Nanobody replacements at the surface of a Providencia immunity protein

The starting design is a nanobody (VHH) that rests its first two binding loops, CDR1 and CDR2, against a contact-dependent growth inhibition system immunity protein from Providencia. All structures and binding effects described here are computational predictions, with no experimental measurements behind them.

Target sequence, possibly one domain of the protein: MITFRKLLTNSISTTEKHISPLDDWFYRIIDIPISNLSIEDICRAIRQKLFLETILPNARNILKDDPLAGEFYDGELIAAIASLSSDNIEQNIEIINEIKAILTSLDISEQSKDLQQDILKIMSY

Starting nanobody: EVQLVESGGGLVQPGRSLTLSCAASGFDSILPIRGWYRQAPGKQRELVAAIRLVKTNYADSVKGRFTISRDNAKNSIYLQMNSLRPEDTALYYCAIELSGGTLTTSPSAVDYWGQGTQVTVSS

Here is the predicted structure of the unmutated complex.
Amino acid sequence: MITFRKLLTNSISTTEKHISPLDDWFYRIIDIPISNLSIEDICRAIRQKLFLETILPNARNILKDDPLAGEFYDGELIAAIASLSSDNIEQNIEIINEIKAILTSLDISEQSKDLQQDILKIMSY
Amino acid sequence: EVQLVESGGGLVQPGRSLTLSCAASGFDSILPIRGWYRQAPGKQRELVAAIRLVKTNYADSVKGRFTISRDNAKNSIYLQMNSLRPEDTALYYCAIELSGGTLTTSPSAVDYWGQGTQVTVSS
């Protein structure tokens, strides 16, 4: 099973010193199989652009099952994907195109204004 | 207290190699960007190389000659500088940027700086 720890090339040191809240989150999930991460953890990994080559296929699978997937609100995963930069998109274009195809099944007019903007942004990728 | 201590600078002839080291203490995190910047006299401080997890970025002027690396067990980063040129002469600084998401970074985004180590490339 693939984890963030296995994707790293070096051992992880214990931290009892000044660190960011983002590091606290990462250490909590570093040994969780990526296929078992919560939707919120996947969303955060996407926003932080962590190992997108591995994370985006997992996000695609979640969206295939539920295009409105989210932990806190409908469309949270779509919103995370909408945060990607042009470099991220270019490096992952094949999986991005699969995600765009899944989203074509949504009726945008039935969605919130924020979700409409996120979907339109992704469709412009 | 976070401290960054650079070492390995010196006077070298053009075409030779040098390895810089930066040891961190009071800080042990894998997600922030770590990097090397340099500042020549009368010039602005500029990014030389950055590393985050397994990804790296280099200034165009050093690509193919310099290599950044990381040893998490020693809480250290390194800069291997090959084929040194007089224009590489500068004070080299170790840096940490806590809230980085990309390796395109600038001095204003840096949260912690080292004291710097001087590299002089001269005949």

Numbering is sequential along each chain, without an antibody scheme, and residues belong to the binder unless marked as the target's. In CDR1, Asp28 lies against target Thr15, and Ser29 hydrogen-bonds to target Asp23. Ile30 meets target Ile12 and Phe26, while Leu31 sits against target Leu22, Asp23 and Phe26. In CDR2, Arg52 hydrogen-bonds to the backbone of target Gln48, Leu53 contacts target Leu8 and Phe51, and Lys55 forms a salt bridge with target Glu53.

1. Leu31→Gly + Leu53→Asn ranks worse than the starting design, which is kept. Both leucines cover largely hydrophobic surface, around target Leu22 and Phe26 and target Leu8 and Phe51 respectively. Glycine has no side chain and asparagine is polar, so lost hydrophobic burial is a likely cause, though the variant cannot be placed reliably on the target.

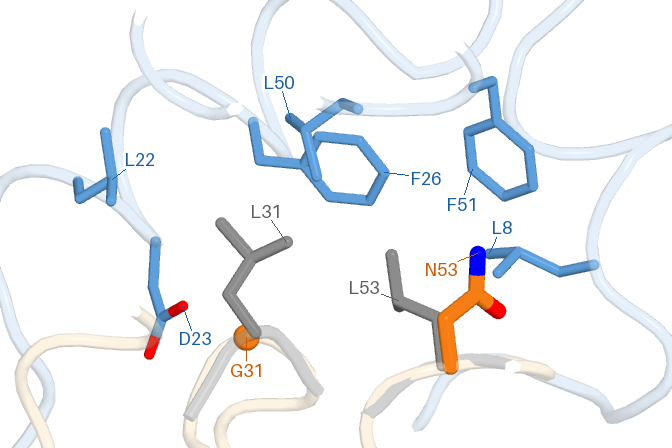
Leu31→Gly + Leu53→Asn laid onto the earlier pose near target Leu8, Leu22, Phe26 and Phe51, with old side chains gray, new ones orange and target residues blue. Dashes in these pictures mark polar contacts in a single prediction; the text goes by what most predictions agree on, which may be fewer bonds.

2. Pro32→Glu + Arg52→Tyr gives a predicted loss and is dropped. Pro32 only grazes target Asp23, while Arg52 bonds to the backbone of target Gln48. The new contacts are uncertain. Glutamate might repel the nearby aspartate, and a rigid tyrosine might miss the backbone that a long, flexible arginine reaches.

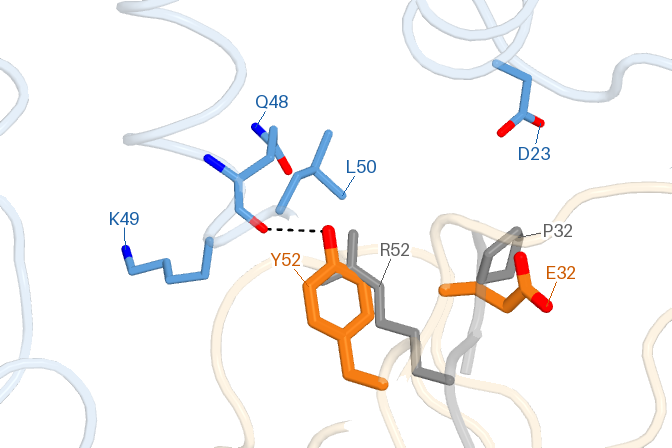
Pro32→Glu + Arg52→Tyr, with target Asp23, Gln48, Lys49 and Leu50.

3. With Asp28→Phe + Pro32→Ala, the modelled interface improves, making this the best design so far. Phe28 lies against target Thr15 as aspartate did, and Ala32 makes no lasting contact, but the backbone of Leu31 gains a hydrogen bond to target Asp23. Removing proline may let the loop adjust, although the two replacements cannot be credited separately.

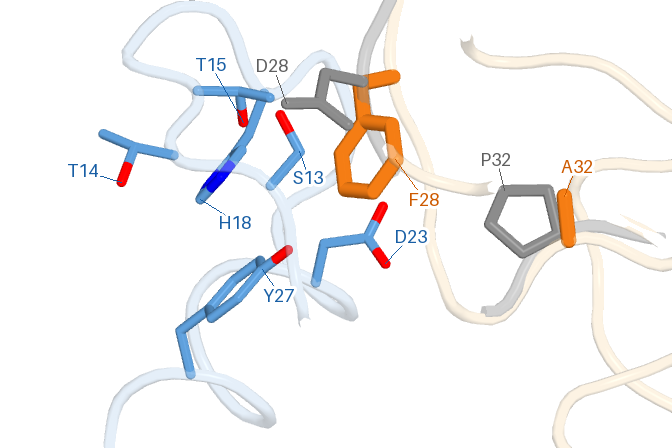
Asp28→Phe + Pro32→Ala among target residues including Thr15, His18, Asp23 and Tyr27.

4. Glu97→Thr + Thr104→Asp ranks about the same and is not carried forward. Both positions are in the third binding loop, CDR3. Position 97 has no stable contact before or after, and position 104 gives up only a faint touch on target Asp87, consistent with so little change.

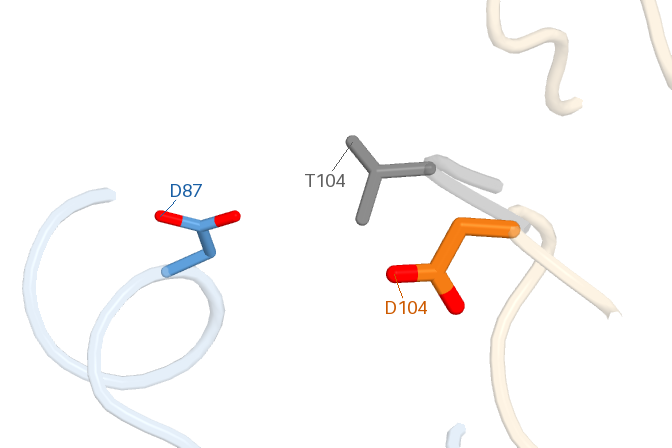
Thr104→Asp beside target Asp87.

5. The predicted effect of Ser29→Asn + Arg52→Lys is negative, so neither stays. The original residues hydrogen-bond to target Asp23 and Gln48 respectively, and the variant has no dependable pose. Both replacements remain polar and lysine keeps the charge, which suggests that reach and bonding geometry matter at one or both sites.

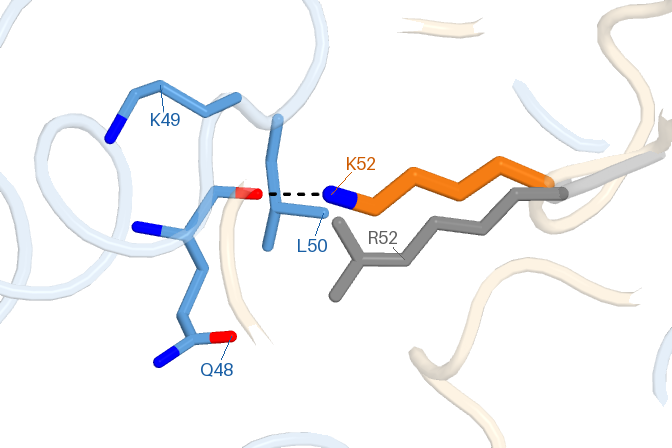
Arg52→Lys, with target Gln48, Lys49 and Leu50.

6. Arg52→Lys + Leu53→Gln ranks far worse and is discarded. Its placement is too uncertain to read contacts from. Besides risking the bond to target Gln48, it puts a polar amide where leucine covers target Leu8 and Phe51. Since the previous variant also has Lys52, the larger loss hints that position 53 needs a hydrophobic side chain.

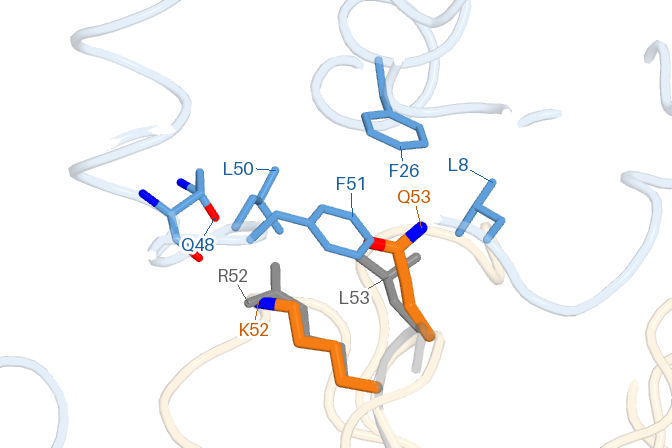
Arg52→Lys + Leu53→Gln laid onto the earlier pose, with target Leu8, Phe26, Gln48 and Phe51.

7. Lys55→Ser + Thr104→Asp leaves predicted binding essentially unchanged, and the best design so far stands. The salt bridge from Lys55 to target Glu53 disappears, as does the light touch on target Asp87. A salt bridge can be worth little when water solvates the separated charges well, which may be the case here.

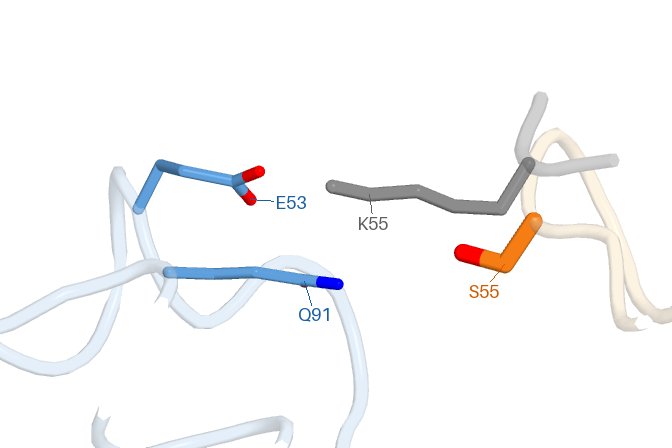
Lys55→Ser, with target Glu53 and Gln91.

8. Gly101→Thr + Thr102→Asp brings a large predicted gain, and both are carried forward. Where glycine has no steady partner, Thr101 lies against target Gln48 and Lys49, adding CDR3 to the region that Arg52 binds. Position 102 loses a marginal contact with target Ser85. The new packing is the more visible explanation, but Asp102 may also contribute.

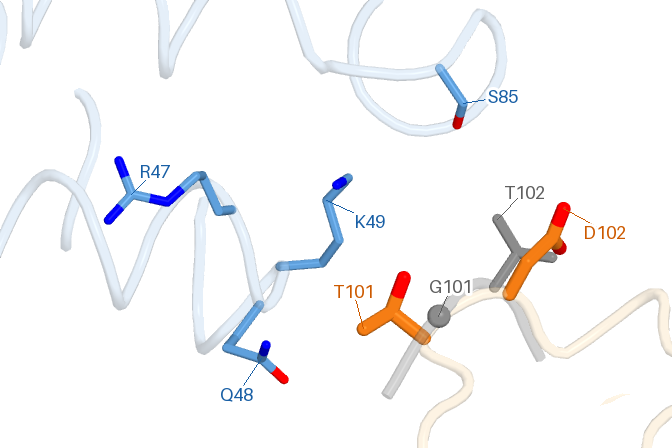
Gly101→Thr + Thr102→Asp, with target Arg47, Gln48, Lys49 and Ser85.

9. Phe27→Gly + Thr104→Arg is expected to be a stronger binder and becomes the best design so far. Neither old residue holds a steady contact. Arg104 now lies against target Asp87 and forms a salt bridge with it, while Gly27 in CDR1 brushes target Ile19. The pose shifts: Leu53 gains target Ile12 and Phe26, framework Arg70 reaches target Ile12, and Val54 leaves target Phe51. Charge pairing, a more flexible CDR1 or both could be responsible.

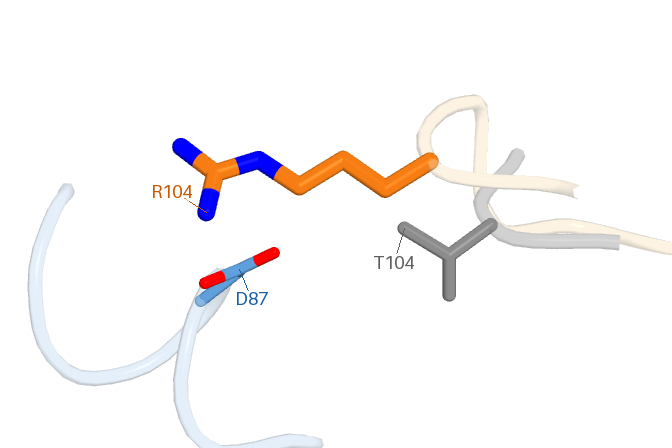
Thr104→Arg beside target Asp87.

10. With Phe28→Gly + Val54→Leu, the modelled interface deteriorates, and the pair is set aside. Position 28 makes only glancing contacts before and after, and position 54 in CDR2 stays on target Leu8. The losses lie elsewhere: Leu53 leaves target Phe26, Arg70 leaves target Ile12, and framework Asn72 loses its backbone hydrogen bond to target Lys17. A looser CDR1 or extra bulk at position 54 may disturb these contacts indirectly.

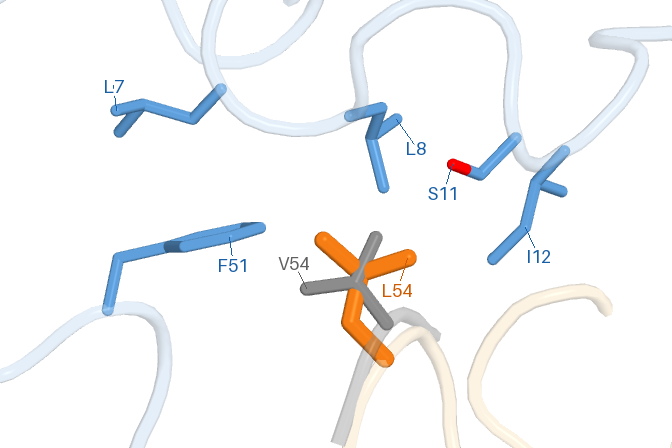
Val54→Leu, with target Leu7, Leu8, Ser11, Ile12 and Phe51.

11. Ser29→Tyr + Arg52→Gln produces a large predicted loss and is rejected. Tyr29 trades the hydrogen bond to target Asp23 for contact with target Ile19, and Gln52 keeps none of arginine's bonding to target Gln48. The binder shifts, gaining CDR1 contacts with target Glu16 and Asp23 but losing others at target Ile12 and Lys17. The added contacts apparently cannot make up for those lost.

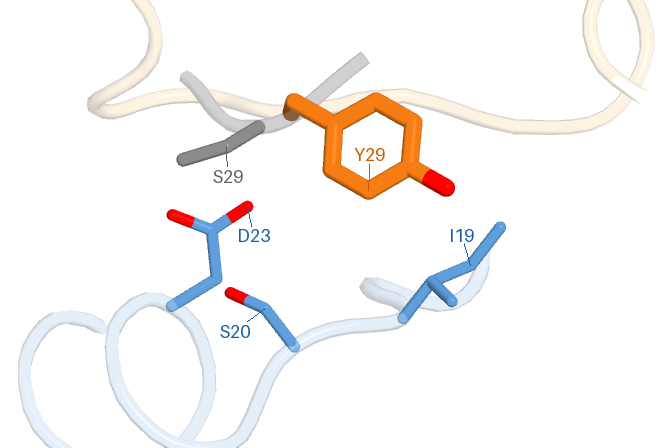
Ser29→Tyr, with target Ile19, Ser20 and Asp23.

12. Gly27→Phe + Ile30→Pro ranks far worse, so both existing residues remain. Pro30 still meets target Phe26 and Tyr27, as isoleucine does, while Phe27 loses glycine's light touch on target Ile19. The Leu53 and Arg70 contacts gained in variant 9 vanish, and Val54 returns to target Phe51. Both replacements restrict the backbone, which may prevent CDR1 from seating as before.

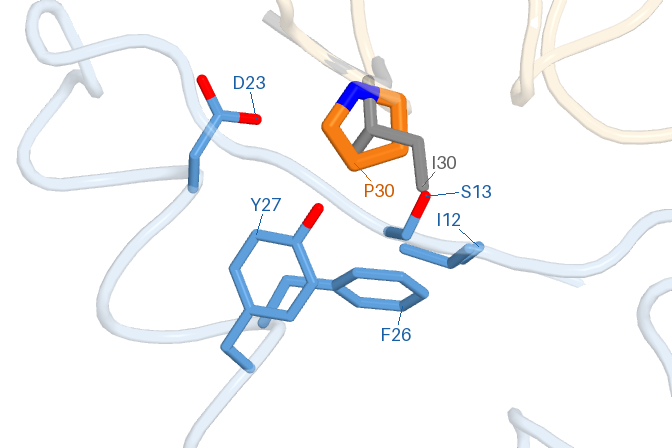
Ile30→Pro among target residues including Ile12, Asp23, Phe26 and Tyr27.

13. Phe28→Asn + Ser29→Thr is expected to be a weaker binder and is not kept. Where Phe28 only skims target Ile19, Asn28 forms backbone hydrogen bonds with target Lys17 and Ile19, contacts target His18 and bonds to target Tyr27. However, Thr29 rests on target Ile19 without serine's bond to target Asp23. In the shifted pose, Val2 and Leu31 gain contacts, but Leu53 leaves target Ile12 and Phe26, and Arg70 leaves target Ile12. New hydrogen bonds need not mean a better interface.

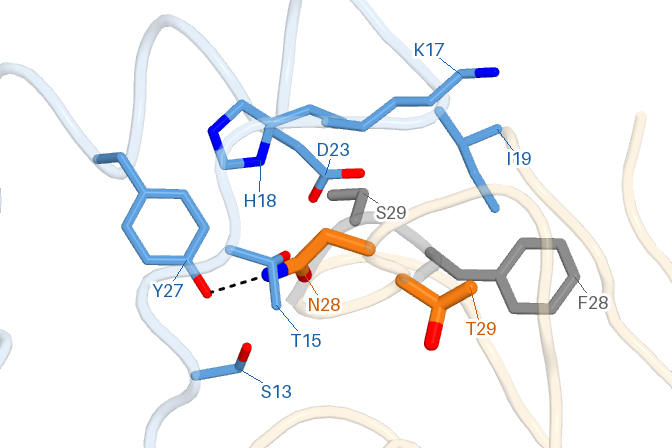
Phe28→Asn + Ser29→Thr, with the old binder laid onto the new pose near target Lys17, His18, Ile19, Asp23 and Tyr27.

14. For Gly27→Val + Ser29→Tyr, the predicted effect is negative, and the best design so far is retained. Val27 exchanges a slight touch on target Ile19 for contact with target His18, and Tyr29 lies on target Ser20 instead of bonding to target Asp23. Despite some new packing elsewhere, the Leu53 and Arg70 gains of variant 9 disappear again. Larger side chains seem to fit this stretch poorly at one or both positions.

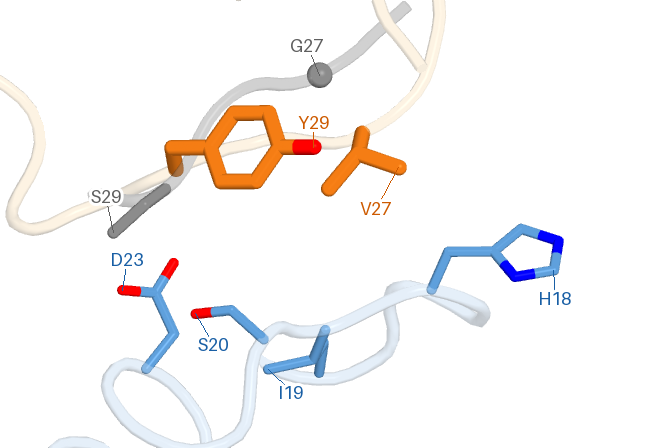
Gly27→Val + Ser29→Tyr, with target His18, Ile19, Ser20 and Asp23.

15. With Leu31→Arg + Val54→Tyr, the modelled interface deteriorates sharply, and neither is adopted. Leu31 sits among target Leu22, Phe26 and Leu50, and Val54 against target Leu8. No trustworthy pose emerges for the variant. Burying a charge in that hydrophobic patch would probably be costly, and tyrosine may be too large for valine's place.

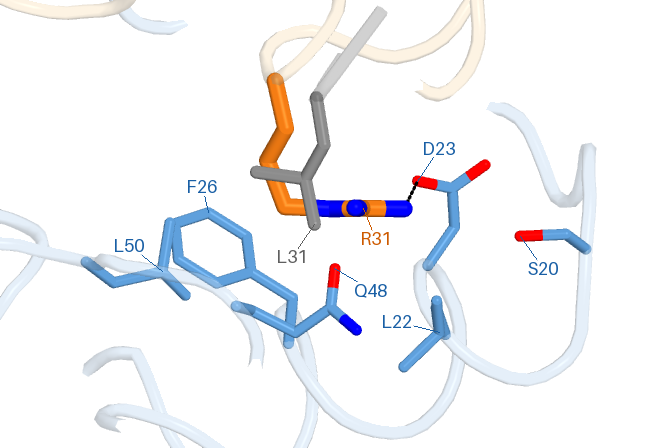
Leu31→Arg among target residues including Leu22, Asp23, Phe26 and Leu50.

16. Gly27→Phe + Thr101→Ser is expected to be a much weaker binder and is dropped. Phe27 makes fuller contact with target Ile19, but framework Asn72 and Asn75 lose their hydrogen bonds to target Lys17. Ser101, lacking threonine's methyl group, keeps target Gln48 but loses target Lys49. Both variants that restore Phe27 fare badly, which suggests a preference for glycine, though each carries a second replacement.

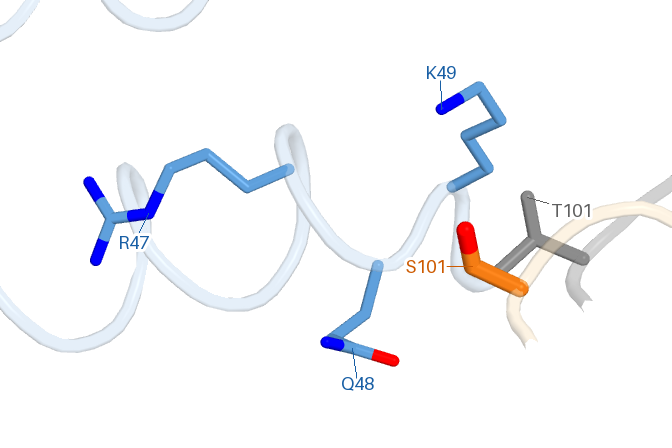
Thr101→Ser, with target Arg47, Gln48 and Lys49.

17. Thr101→Gly + Pro107→Val gives a predicted loss and is left behind. Packing against target Gln48 and Lys49 fades to a light touch with Gly101, while position 107 in CDR3 has no stable contact as either residue. This supports a role for the threonine side chain, although removing proline could also alter the loop.

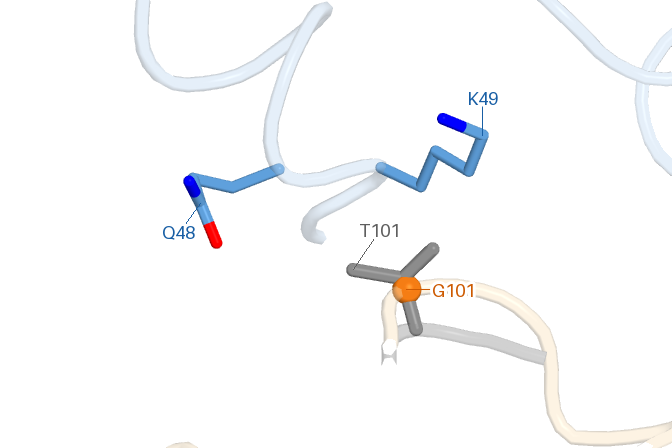
Thr101→Gly beside target Gln48 and Lys49.

18. Leu31→Val + Arg52→His ranks far worse and is not carried forward. With the variant's position unresolved, only the old contacts offer clues. Valine is hydrophobic but may be too short to span target Leu22, Phe26 and Leu50, and histidine may not reach target Gln48 as arginine does.

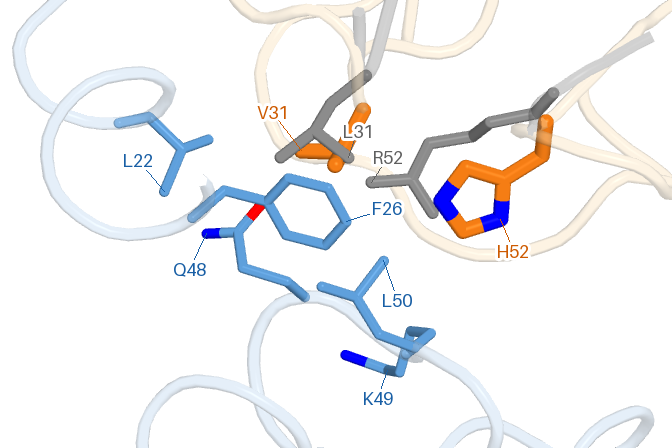
Leu31→Val + Arg52→His, with target Leu22, Phe26, Gln48, Lys49 and Leu50.

The best design overall is variant 9, which carries Phe27→Gly + Asp28→Phe + Pro32→Ala + Gly101→Thr + Thr102→Asp + Thr104→Arg. It ranks far better than the start, and its interface is predicted with moderate confidence.

Final nanobody: EVQLVESGGGLVQPGRSLTLSCAASGGFSILAIRGWYRQAPGKQRELVAAIRLVKTNYADSVKGRFTISRDNAKNSIYLQMNSLRPEDTALYYCAIELSGTDLRTSPSAVDYWGQGTQVTVSS

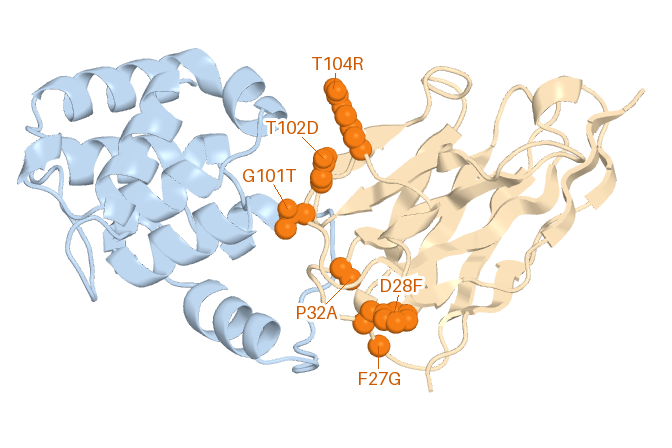
The whole final complex, with the target pale blue, the binder pale orange and side chains that differ from the start as orange spheres.

The predictions favor a hydrophobic center bordered by well-placed polar contacts, although paired replacements leave each single-position preference an inference. The center uses Leu31 against target Leu22, Phe26 and Leu50, and Leu53 against target Leu8, Ile12, Phe26 and Phe51, supported by Ile30 and Val54. Around it, the favored residues are a small serine at 29 for target Asp23, a long arginine at 52 for target Gln48, threonine at 101 for target Gln48 and Lys49, and arginine at 104 for target Asp87. Glycine at 27 accompanies the pose in which the framework meets target Ile12 and Lys17. Lys55 appears dispensable, and Asp102, close to the like charge of target Asp87, has no demonstrated benefit of its own.

The predictions argue against polar, charged or shortened side chains at 31 and 53, substitutes for Arg52 (even lysine), larger residues at 27 and 29, and proline at 30. They also disfavor extra CDR1 contacts that come at the expense of the Ser29 hydrogen bond or the packing of Leu53.